Design review of an antibody Fv against an SRPBCC family protein

The target was an SRPBCC family protein from a Chloroflexota bacterium, possibly a single domain of the full protein. Its site spanned several strands and the neighboring loops and helices.

Target sequence: MPLIERHIRIEAPIRQVWAVLADVPGQPRWMRDLVRVRLVGDGPLGVGSRAIGDVEMFGFSQSDPIEVIAFEPPYRYAIEHLGAFRGSGEFRLRSVDGEHATHIWWREELRPTAEAVPFAGGLFGLPGLGPLLERLAGLALRWIDPLFQPIFELVFRADLRRLKRLVETGQT

Starting antibody, heavy and light variable domains: VH: EVQLVQSGAEVKKPGSSVKVSCKASGYTFTNYAIHWVRQAPGQSLEWIGYIFKEPAIADYNQKFKNRATLTVDNPTNTAYMELSSLRSEDTAFYYCVNFDIGPDYWGQGTLVTVSS VL: DIQLTQSPSTLSASVGDRVTITCRASESISYHNNNYLTWFQQKPGKAPKLLMYAYRNLASGVPSRFSGSGSGTEFTLTISSLQPDDFATYYCQQESPRSISFGQGTKVEVK

A model of the two together, with the target as the first chain:
């Protein structure tokens, strides 16, 4: 089961970092593979809010429905993944250096389900195996589950660097 | 190839309800949403809402949120749109649509006629 | 909600003409420098057909005489040399984080 934990220091006050990080529909500005976010309902973002993120990698796409399970400005934002990948994701922010900088802790649990199998075919350069892997989903998950770990590690590290650049310079 | 096949035309009285089905084949919908769109004869398109199949997550155009109910039946790969408290202005073709990043897929449409 | 207004509502043209259809949004639909605007073509008695997505990308099988441009609140669909198969009604559509809406349509008809 992929479990990713990353830390980064951003040279900006916590509320400035929070304003970018917790703008859920704006997350495509720094999450490279997130194409768009749709919000469910019309209320303000908070615990129980749902959204659907559309992810695209290597010409393959997957929707990632999520539910907000913690929303504590400017310190904590957490979600549950409800779709092809299951688990939770969490950001915790802390002021450092007398409020001149912010430390971010990011943890993601992303357990693939059978619905992730066609997406994995595109990610691992095996586009002809998608239909076969769908038929053999239970067996396919055992072989491809550990392969997601290095992919997600690379993606999330790059995303945090883009977030840092976006907050510190206004550019990605 | 993905195909969306809808139920047949319906004639309904004002105040009743209609339930239109949309069966998908050639593709699983657990990873994507099914949208519902209607078009009155000679008029523009109007978005009703969508349902994401698994987990079942529905969202609606504000105009319809008190009258429309979107559901799915996973074993049969079928989505449903139910519209209640029908009025004559609800007479339209109702489409199910998969709006994907790639090609989109439209059902053939279901004519719902509301008359007394 | 974001309202889309198309102009003109009806356009009379001949084969070979250059045709331009405008779609104007009531507020910017640019999000992270992406414009989530889609064009559909609809012929009488048929469901709409995807013509163009992300304001400028042709759908599979759509001829290169179709092109799209725009940003923010104003988008255009252009047919460089109208063909007999192009007489139809065209709709724009936007997708924002909270809503989907359609333009009222532009009918392109024989002059």
């Amino acid at each position: 089961m992929p479990l990713i934990e990353r830390h980064i220091r951003i040279e900006a006050p916590i509320r400035q970092v929070w304003a970018v990080l917790a703008d859920v529909p704006g997350q495509p500005r720094w999450m490279r593979d997130l194409v768009r976010v749709r919000l469910v309902g019309d209320g303000p973002l908070g615990v129980g809010s749902r959204a659907i993120g559309d992810v695209e990698m290597f010409g393959f796409s997957q929707s990632d429905p999520i539910e907000v399970i913690a929303f504590e400005p400017p310190y904590r934002y957490a979600i549950e993944h409800l779709g092809a990948f299951r688990g939770s994701g969490e950001f915790r922010l802390r002021s450092v250096d007398g409020e001149h900088a912010t430390h971010i802790w990011w943890r993601e649990e992303l357990r693939p389900t059978a619905e992730a199998v066609p997406f994995a075919g595109g990610l691992f350069g095996l586009p002809g195996l998608g239909p076969l892997l769908e038929r053999l989903a239970g067996l396919a998950l055992r072989w491809i589950d550990p392969l997601f770990q290095p992919i997600f590690e690379l993606v999330f590290r790059a995303d945090l660097r883009r977030l840092k650049r976006l907050v510190e310079t206004g550019q990605t | 190839e993905v195909q969306l096949v809808q139920s047949g035309a319906e004639v309904k009285k004002p105040g009743s309800s209609v339930k239109v089905s949309c069966k998908a084949s050639g593709y699983t919908f657990t990873n994507y949403a099914i949208h519902w769109v209607r078009q009155a004869p000679g008029q523009s398109l109007e978005w009703i809402g969508y349902i994401f199949k698994e987990p079942a997550i529905a969202d609606y155009n504000q105009k319809f949120k008190n009258r429309a109910t979107l559901t799915v039946d996973n074993p049969t790969n079928t989505a449903y749109m139910e519209l209640s408290s029908l009025r004559s202005e609800d007479t339209a073709f109702y489409y199910c649509v998969n709006f994907d990043i790639g090609p989109d897929y439209w059902g053939q449409g279901t004519l719902v006629t509301v008359s007394s | 909600d974001i309202q889309l207004t198309q102009s003109p509502s009806t356009l009379s043209a001949s084969v070979g003409d250059r045709v331009t259809i405008t779609c104007r949004a009531s507020e910017s639909i640019s999000y992270h420098n992406n414009n989530y605007l889609t064009w559909f073509q609809q012929k009488p008695g048929k469901a709409p057909k995807l013509l163009m997505y992300a304001y400028r990308n042709l759908a599979s099988g759509v001829p290169s005489r179709f092109s799209g441009s725009g940003s923010g609140t104003e988008f255009t669909l252009t047919i460089s040399s109208l063909q007999p198969d192009d007489f139809a009604t065209y709709y724009c559509q936007q997708e924002s984080p909270r809503s989907i809406s359609f333009g009222q349509g532009t009918k392109v008809e024989v002059k």

Residues are numbered sequentially along each chain, not by an antibody convention. The target's strands presented V35 through V40, R50, I52, Q62, S63 and P65. Its loops contributed D23, G41 through G43 and L82 through A84, and its helices P25, G26, R29 and E115.

All structures were modelled, and all effects on binding were predicted by scoring those models rather than measured. Each step altered the baseline, the best design up to that point.

Step 1. Heavy-chain D59H, in CDR-H2, was strongly disfavored by the calculation. The aspartate had rested against target V40 and hydrogen-bonded to the backbone of target G41, whereas the histidine variant could not be placed reliably. A small carboxylate is well suited to accepting a backbone hydrogen bond, and the bulkier ring may have been unable to reproduce that geometry. The baseline was kept.

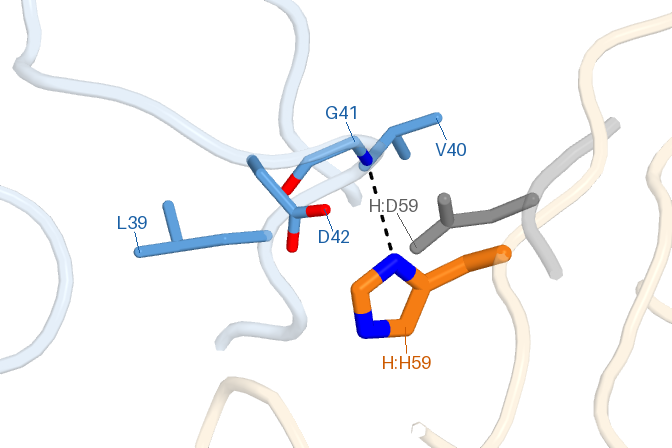
Heavy-chain D59H near target L39, V40, G41 and D42, with the old side chain gray, the new one orange and the target's residues blue. The close-ups each come from a single predicted structure, whose polar contacts are dashed; only those that persist from model to model count as bonds in the text.

Step 2. Heavy-chain N31L, in CDR-H1, was inferior by the score and was dropped. Leucine preserved the backbone hydrogen bond to target S63 and added contact with target Q62 and E115, while heavy-chain Y32 came against target S61 and Q62. The extra contacts did not explain the loss, although a hydrophobic side chain may have suited these polar neighbors poorly.

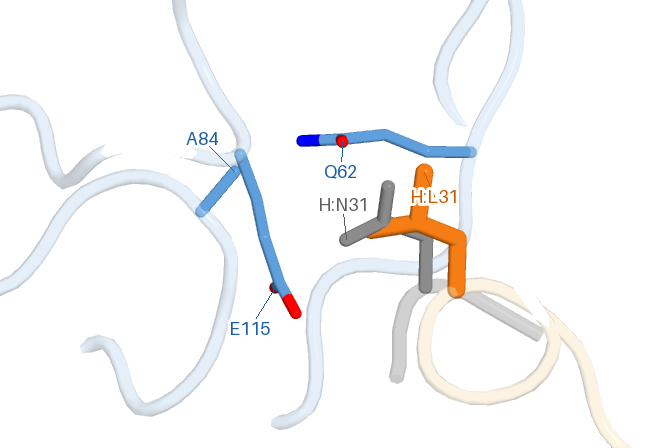
Heavy-chain N31L with target Q62, A84 and E115.

Step 3. Heavy-chain Y32L, also in CDR-H1, was predicted to impair binding severely and was discarded. The tyrosine had only grazed target S61, yet without it no dependable model of the complex emerged. So slight a contact could hardly account for this; perhaps the ring supported the shape of the antibody's own loops.

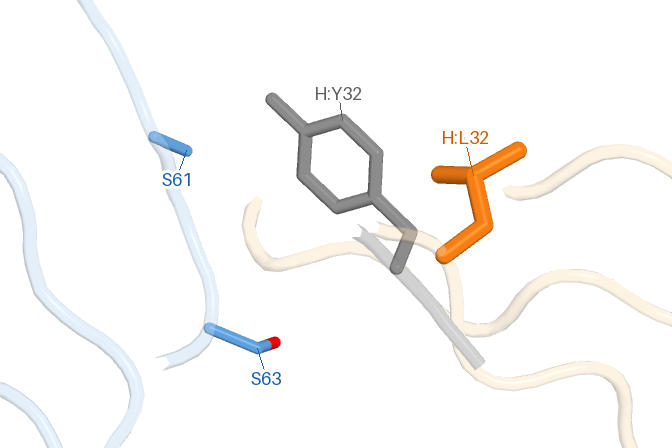
Heavy-chain Y32L with target S61 and S63.

Step 4. The calculation disfavored heavy-chain D59L, and the baseline stood. Leucine still lay against target V40, and heavy-chain Y50 gained contact with target R38, but the hydrogen bond to the target G41 backbone disappeared. Together with the histidine result, this suggested that the position needed aspartate's particular polar interaction as well as contact with the valine.

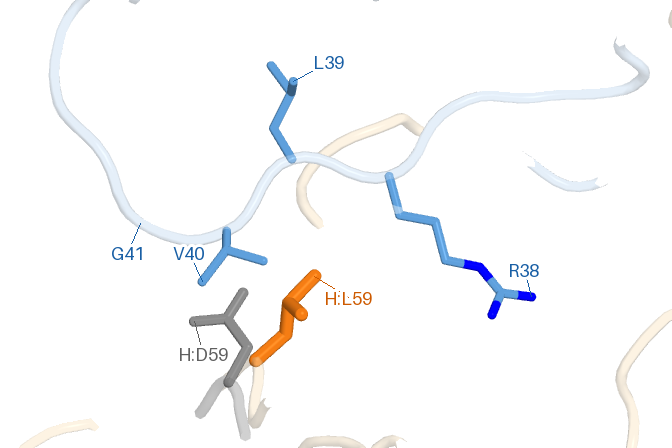
Heavy-chain D59L with target R38, L39, V40 and G41.

Step 5. Heavy-chain Y50S, in CDR-H2, proved far inferior by the score and was not retained. The tyrosine had covered target I52, and the serine variant had no well-defined placement. Serine keeps a hydroxyl but lacks the ring, so the change probably removed useful hydrophobic cover from this strand residue.

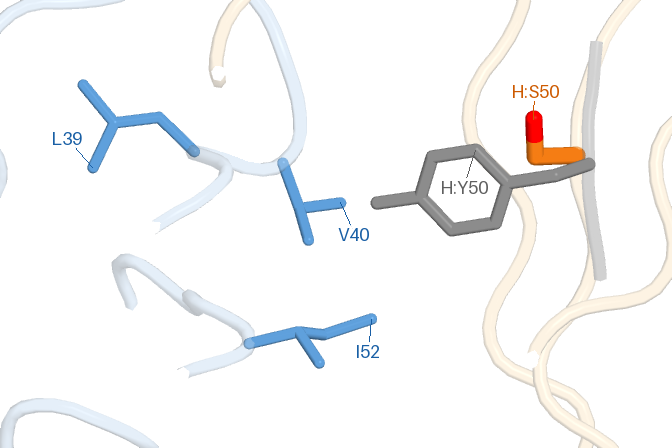
Heavy-chain Y50S, laid onto the earlier design's pose, with target L39, V40 and I52.

Step 6. Heavy-chain D59W and light-chain Y36W, made together, were heavily disfavored by the calculation, and neither was kept. Besides the aspartate's contacts, the baseline had light-chain Y36, in CDR-L1, lying along target R36 and hydrogen-bonding to the target V35 backbone. The variant's position on the target was uncertain. Each tryptophan replaced a backbone-bonding group with a larger ring, but their effects could not be separated.

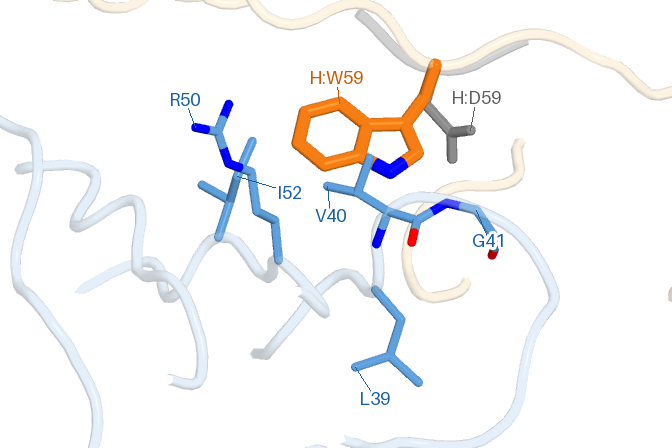
Heavy-chain D59W, laid onto the earlier design's pose, with target L39, V40, G41, R50 and I52.

Step 7. Heavy-chain E54G, in CDR-H2, was predicted to impair binding, leaving the baseline unchanged. The glutamate had brushed target L82, G83, R86 and E115, while glycine made no persistent contact. Losing that peripheral contact, or loosening the loop with a flexible glycine, could have been responsible.

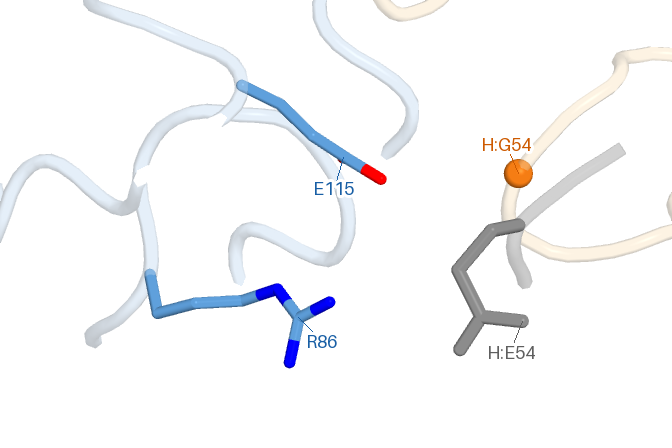
Heavy-chain E54G with target R86 and E115.

Step 8. Heavy-chain F99E, in CDR-H3, was predicted to improve binding and entered the baseline. The phenylalanine had not engaged the target consistently, but glutamate formed salt bridges with target R36 and R38. These arginines project from the same face of a strand, and the gain likely came from placing a complementary charge within reach of both.

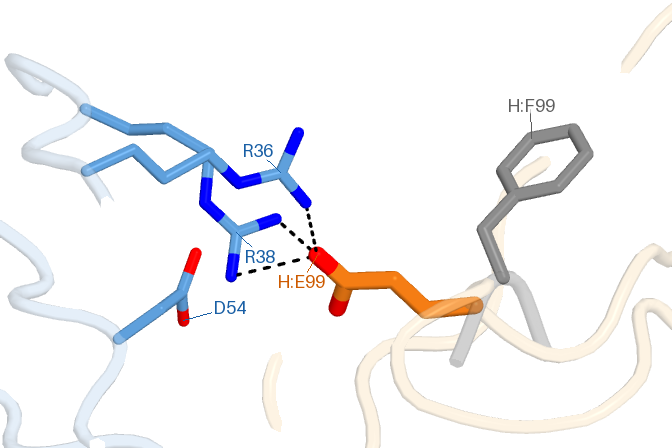
Heavy-chain F99E with target R36, R38 and D54.

Step 9. Heavy-chain E54K was superior by the score and was carried forward alongside heavy-chain F99E. In the baseline, the glutamate had sat against target E115, bringing like charges together; lysine touched that residue only lightly. Relief of repulsion was a plausible contribution. However, glycine had also removed the charge and had been disfavored on the earlier baseline, so a long side chain or a positive charge probably mattered too.

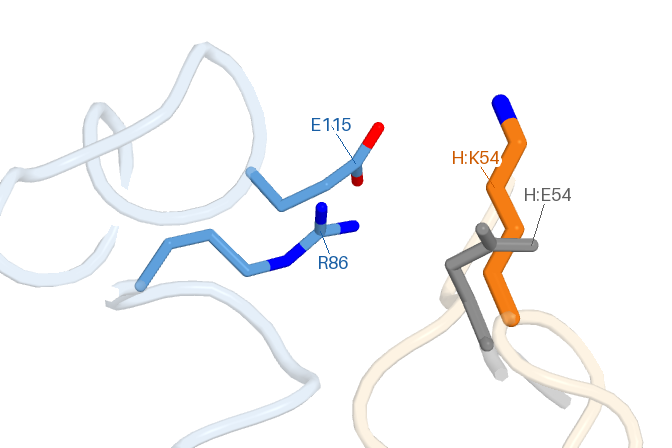
Heavy-chain E54K with target R86 and E115.

Step 10. Light-chain I100V, in CDR-L3, left the score essentially unchanged and was not adopted. Neither side chain had lasting contact with the target. The model lost hydrogen bonds from light-chain H32 to target D23 and from light-chain Y36 to the target V35 backbone, without an evident penalty.

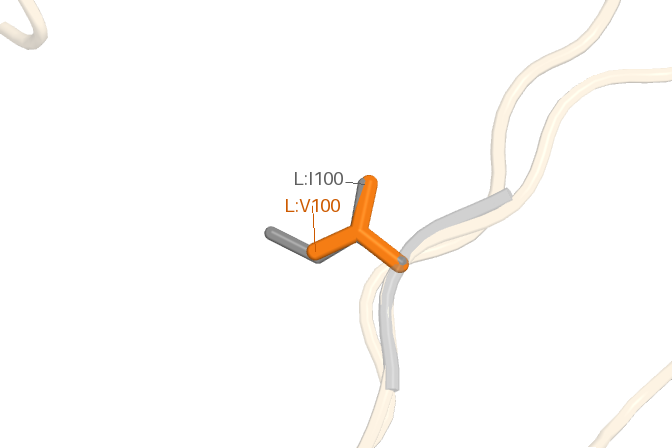
Light-chain I100V, with no target residue close enough to be drawn.

Step 11. The calculation favored the pairing of heavy-chain A33V and light-chain H32Y, and both joined the baseline. In CDR-H1, valine reached target R38, where alanine had made no regular contact. In CDR-L1, tyrosine preserved histidine's hydrogen bond to target D23 and its contacts with target G26 and R29, and extended to target P25. Heavy-chain I57 also gained contact with target P65. Both larger side chains plausibly filled out the interface, but neither was tested alone.

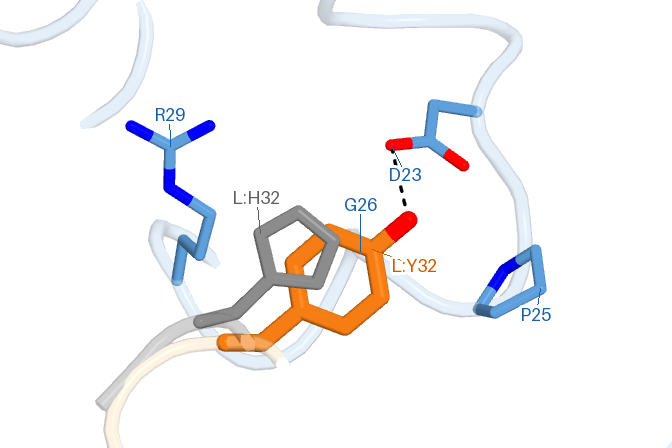
Light-chain H32Y with target D23, P25, G26 and R29.

Step 12. Heavy-chain F52Y, in CDR-H2, made no appreciable difference to predicted binding, so phenylalanine stayed. Both rings covered target I52, S63 and P65, and tyrosine added a hydrogen bond to the target S63 backbone. Elsewhere, heavy-chain F29 met target F60, and heavy-chain Y32 bonded to target E115. Against this, heavy-chain N31 lost its bond to the backbone of target E115, and heavy-chain E99 approached the like-charged target D54. These changes may have offset one another.

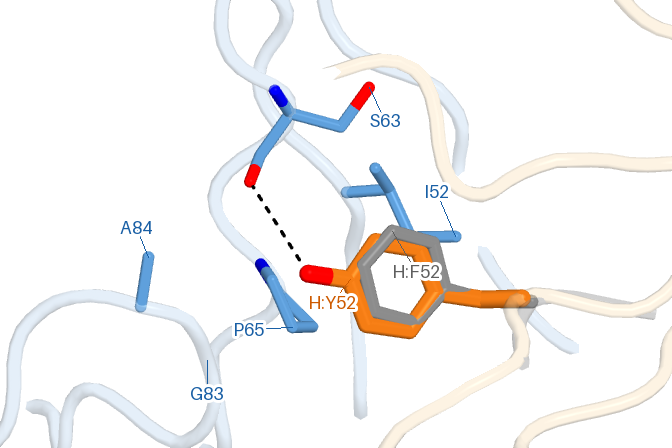
Heavy-chain F52Y with target I52, S63, P65, G83 and A84.

Step 13. Heavy-chain T30D combined with heavy-chain D59W was inferior by the score, and both substitutions were set aside. In CDR-H1, aspartate lost threonine's faint contact with target E115, while heavy-chain F29 picked up target P118. The tryptophan lay against target V40 and G41 but lacked the backbone hydrogen bond. That loss fitted the other results at heavy-chain position 59, although a share of the penalty may have belonged to heavy-chain T30D.

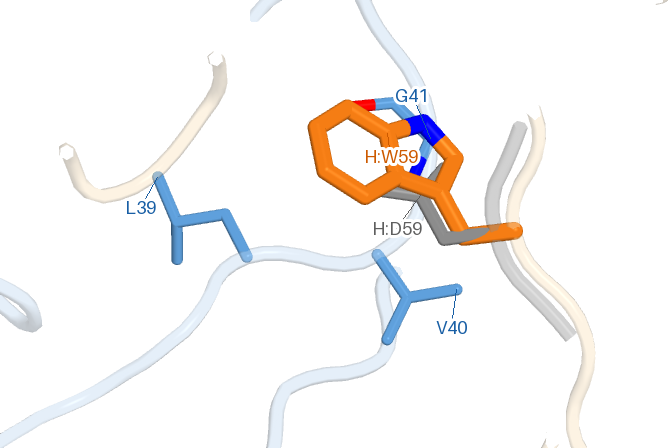
Heavy-chain D59W with target L39, V40 and G41.

Step 14. Heavy-chain I57T, in CDR-H2, was predicted to impair binding greatly and was rejected. Isoleucine had spanned target V40 and P65. Threonine kept the valine contact and hydrogen-bonded to target R50, but lost the proline, and the antibody shifted on the target. Heavy-chain N31 also lost its bond to the target E115 backbone, and heavy-chain E99 neared target D54. The new polar contact apparently could not replace a nonpolar bridge.

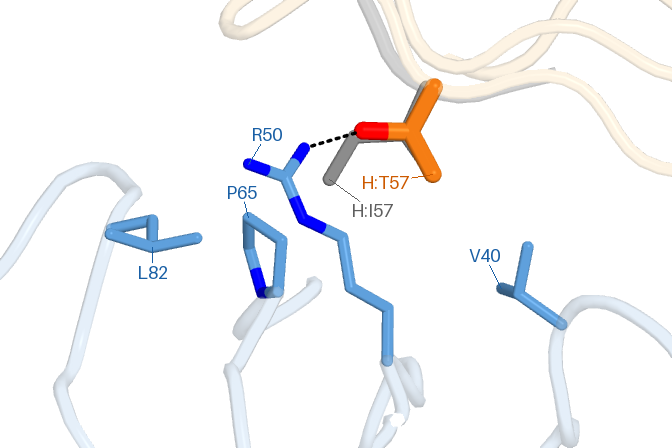
Heavy-chain I57T with target V40, R50, P65 and L82.

Step 15. Heavy-chain I57S was far inferior by the score, and the baseline again remained. With serine replacing the isoleucine that touched target V40 and P65, the modelling found no trustworthy arrangement of the complex. Both small polar replacements thus pointed to a need for hydrophobic bulk here.

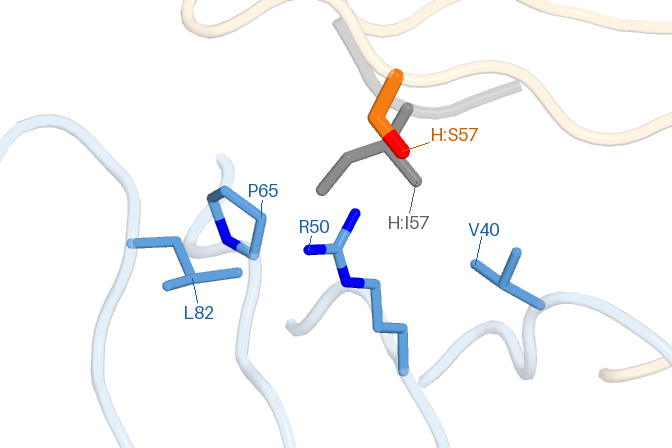
Heavy-chain I57S, laid onto the earlier design's pose, with target V40, R50, P65 and L82.

The best design was the one from step 11, carrying heavy-chain A33V, E54K and F99E and light-chain H32Y. It was far superior to the start by the score, and its interface was predicted with confidence. In this model, heavy-chain K54 formed a salt bridge with target E115.

Final sequence: VH: EVQLVQSGAEVKKPGSSVKVSCKASGYTFTNYVIHWVRQAPGQSLEWIGYIFKKPAIADYNQKFKNRATLTVDNPTNTAYMELSSLRSEDTAFYYCVNEDIGPDYWGQGTLVTVSS VL: DIQLTQSPSTLSASVGDRVTITCRASESISYYNNNYLTWFQQKPGKAPKLLMYAYRNLASGVPSRFSGSGSGTEFTLTISSLQPDDFATYYCQQESPRSISFGQGTKVEVK

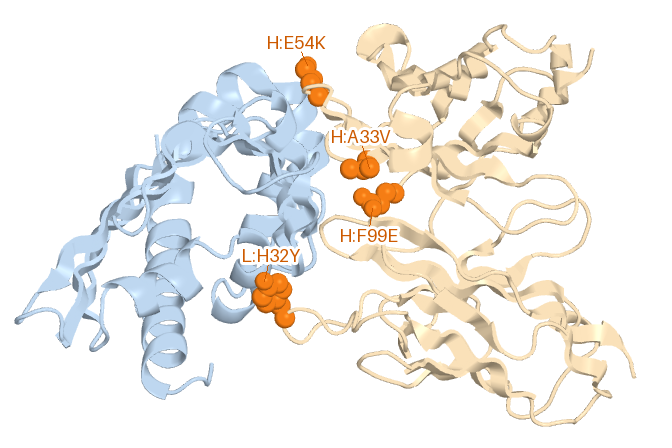
The whole final complex, with the target pale blue, the antibody pale orange and the side chains that differ from the start shown as orange spheres.

Overall, the predictions favored complementary charges around a nonpolar patch. Target R36 and R38 were best met by glutamate at heavy-chain 99, with light-chain E95 also pairing with target R36, and target E115 by lysine at heavy-chain 54. The patch of target V40, I52 and P65 called for aromatic rings at heavy-chain 50 and 52 and isoleucine at heavy-chain 57. Aspartate at heavy-chain 59, bonded to the target G41 backbone, was preferred to every replacement tried.

Valine at heavy-chain 33 and tyrosine at light-chain 32 were favored as a pair. Light-chain Y36, P97 and R98 hydrogen-bonded to the target backbone at V35, L39, G41 and G43, though none was tested individually. The calculations argued against small polar residues at heavy-chain 50 or 57, glycine at heavy-chain 54, leucine at heavy-chain 31 or 32, and larger residues that sacrificed the hydrogen bond at heavy-chain 59.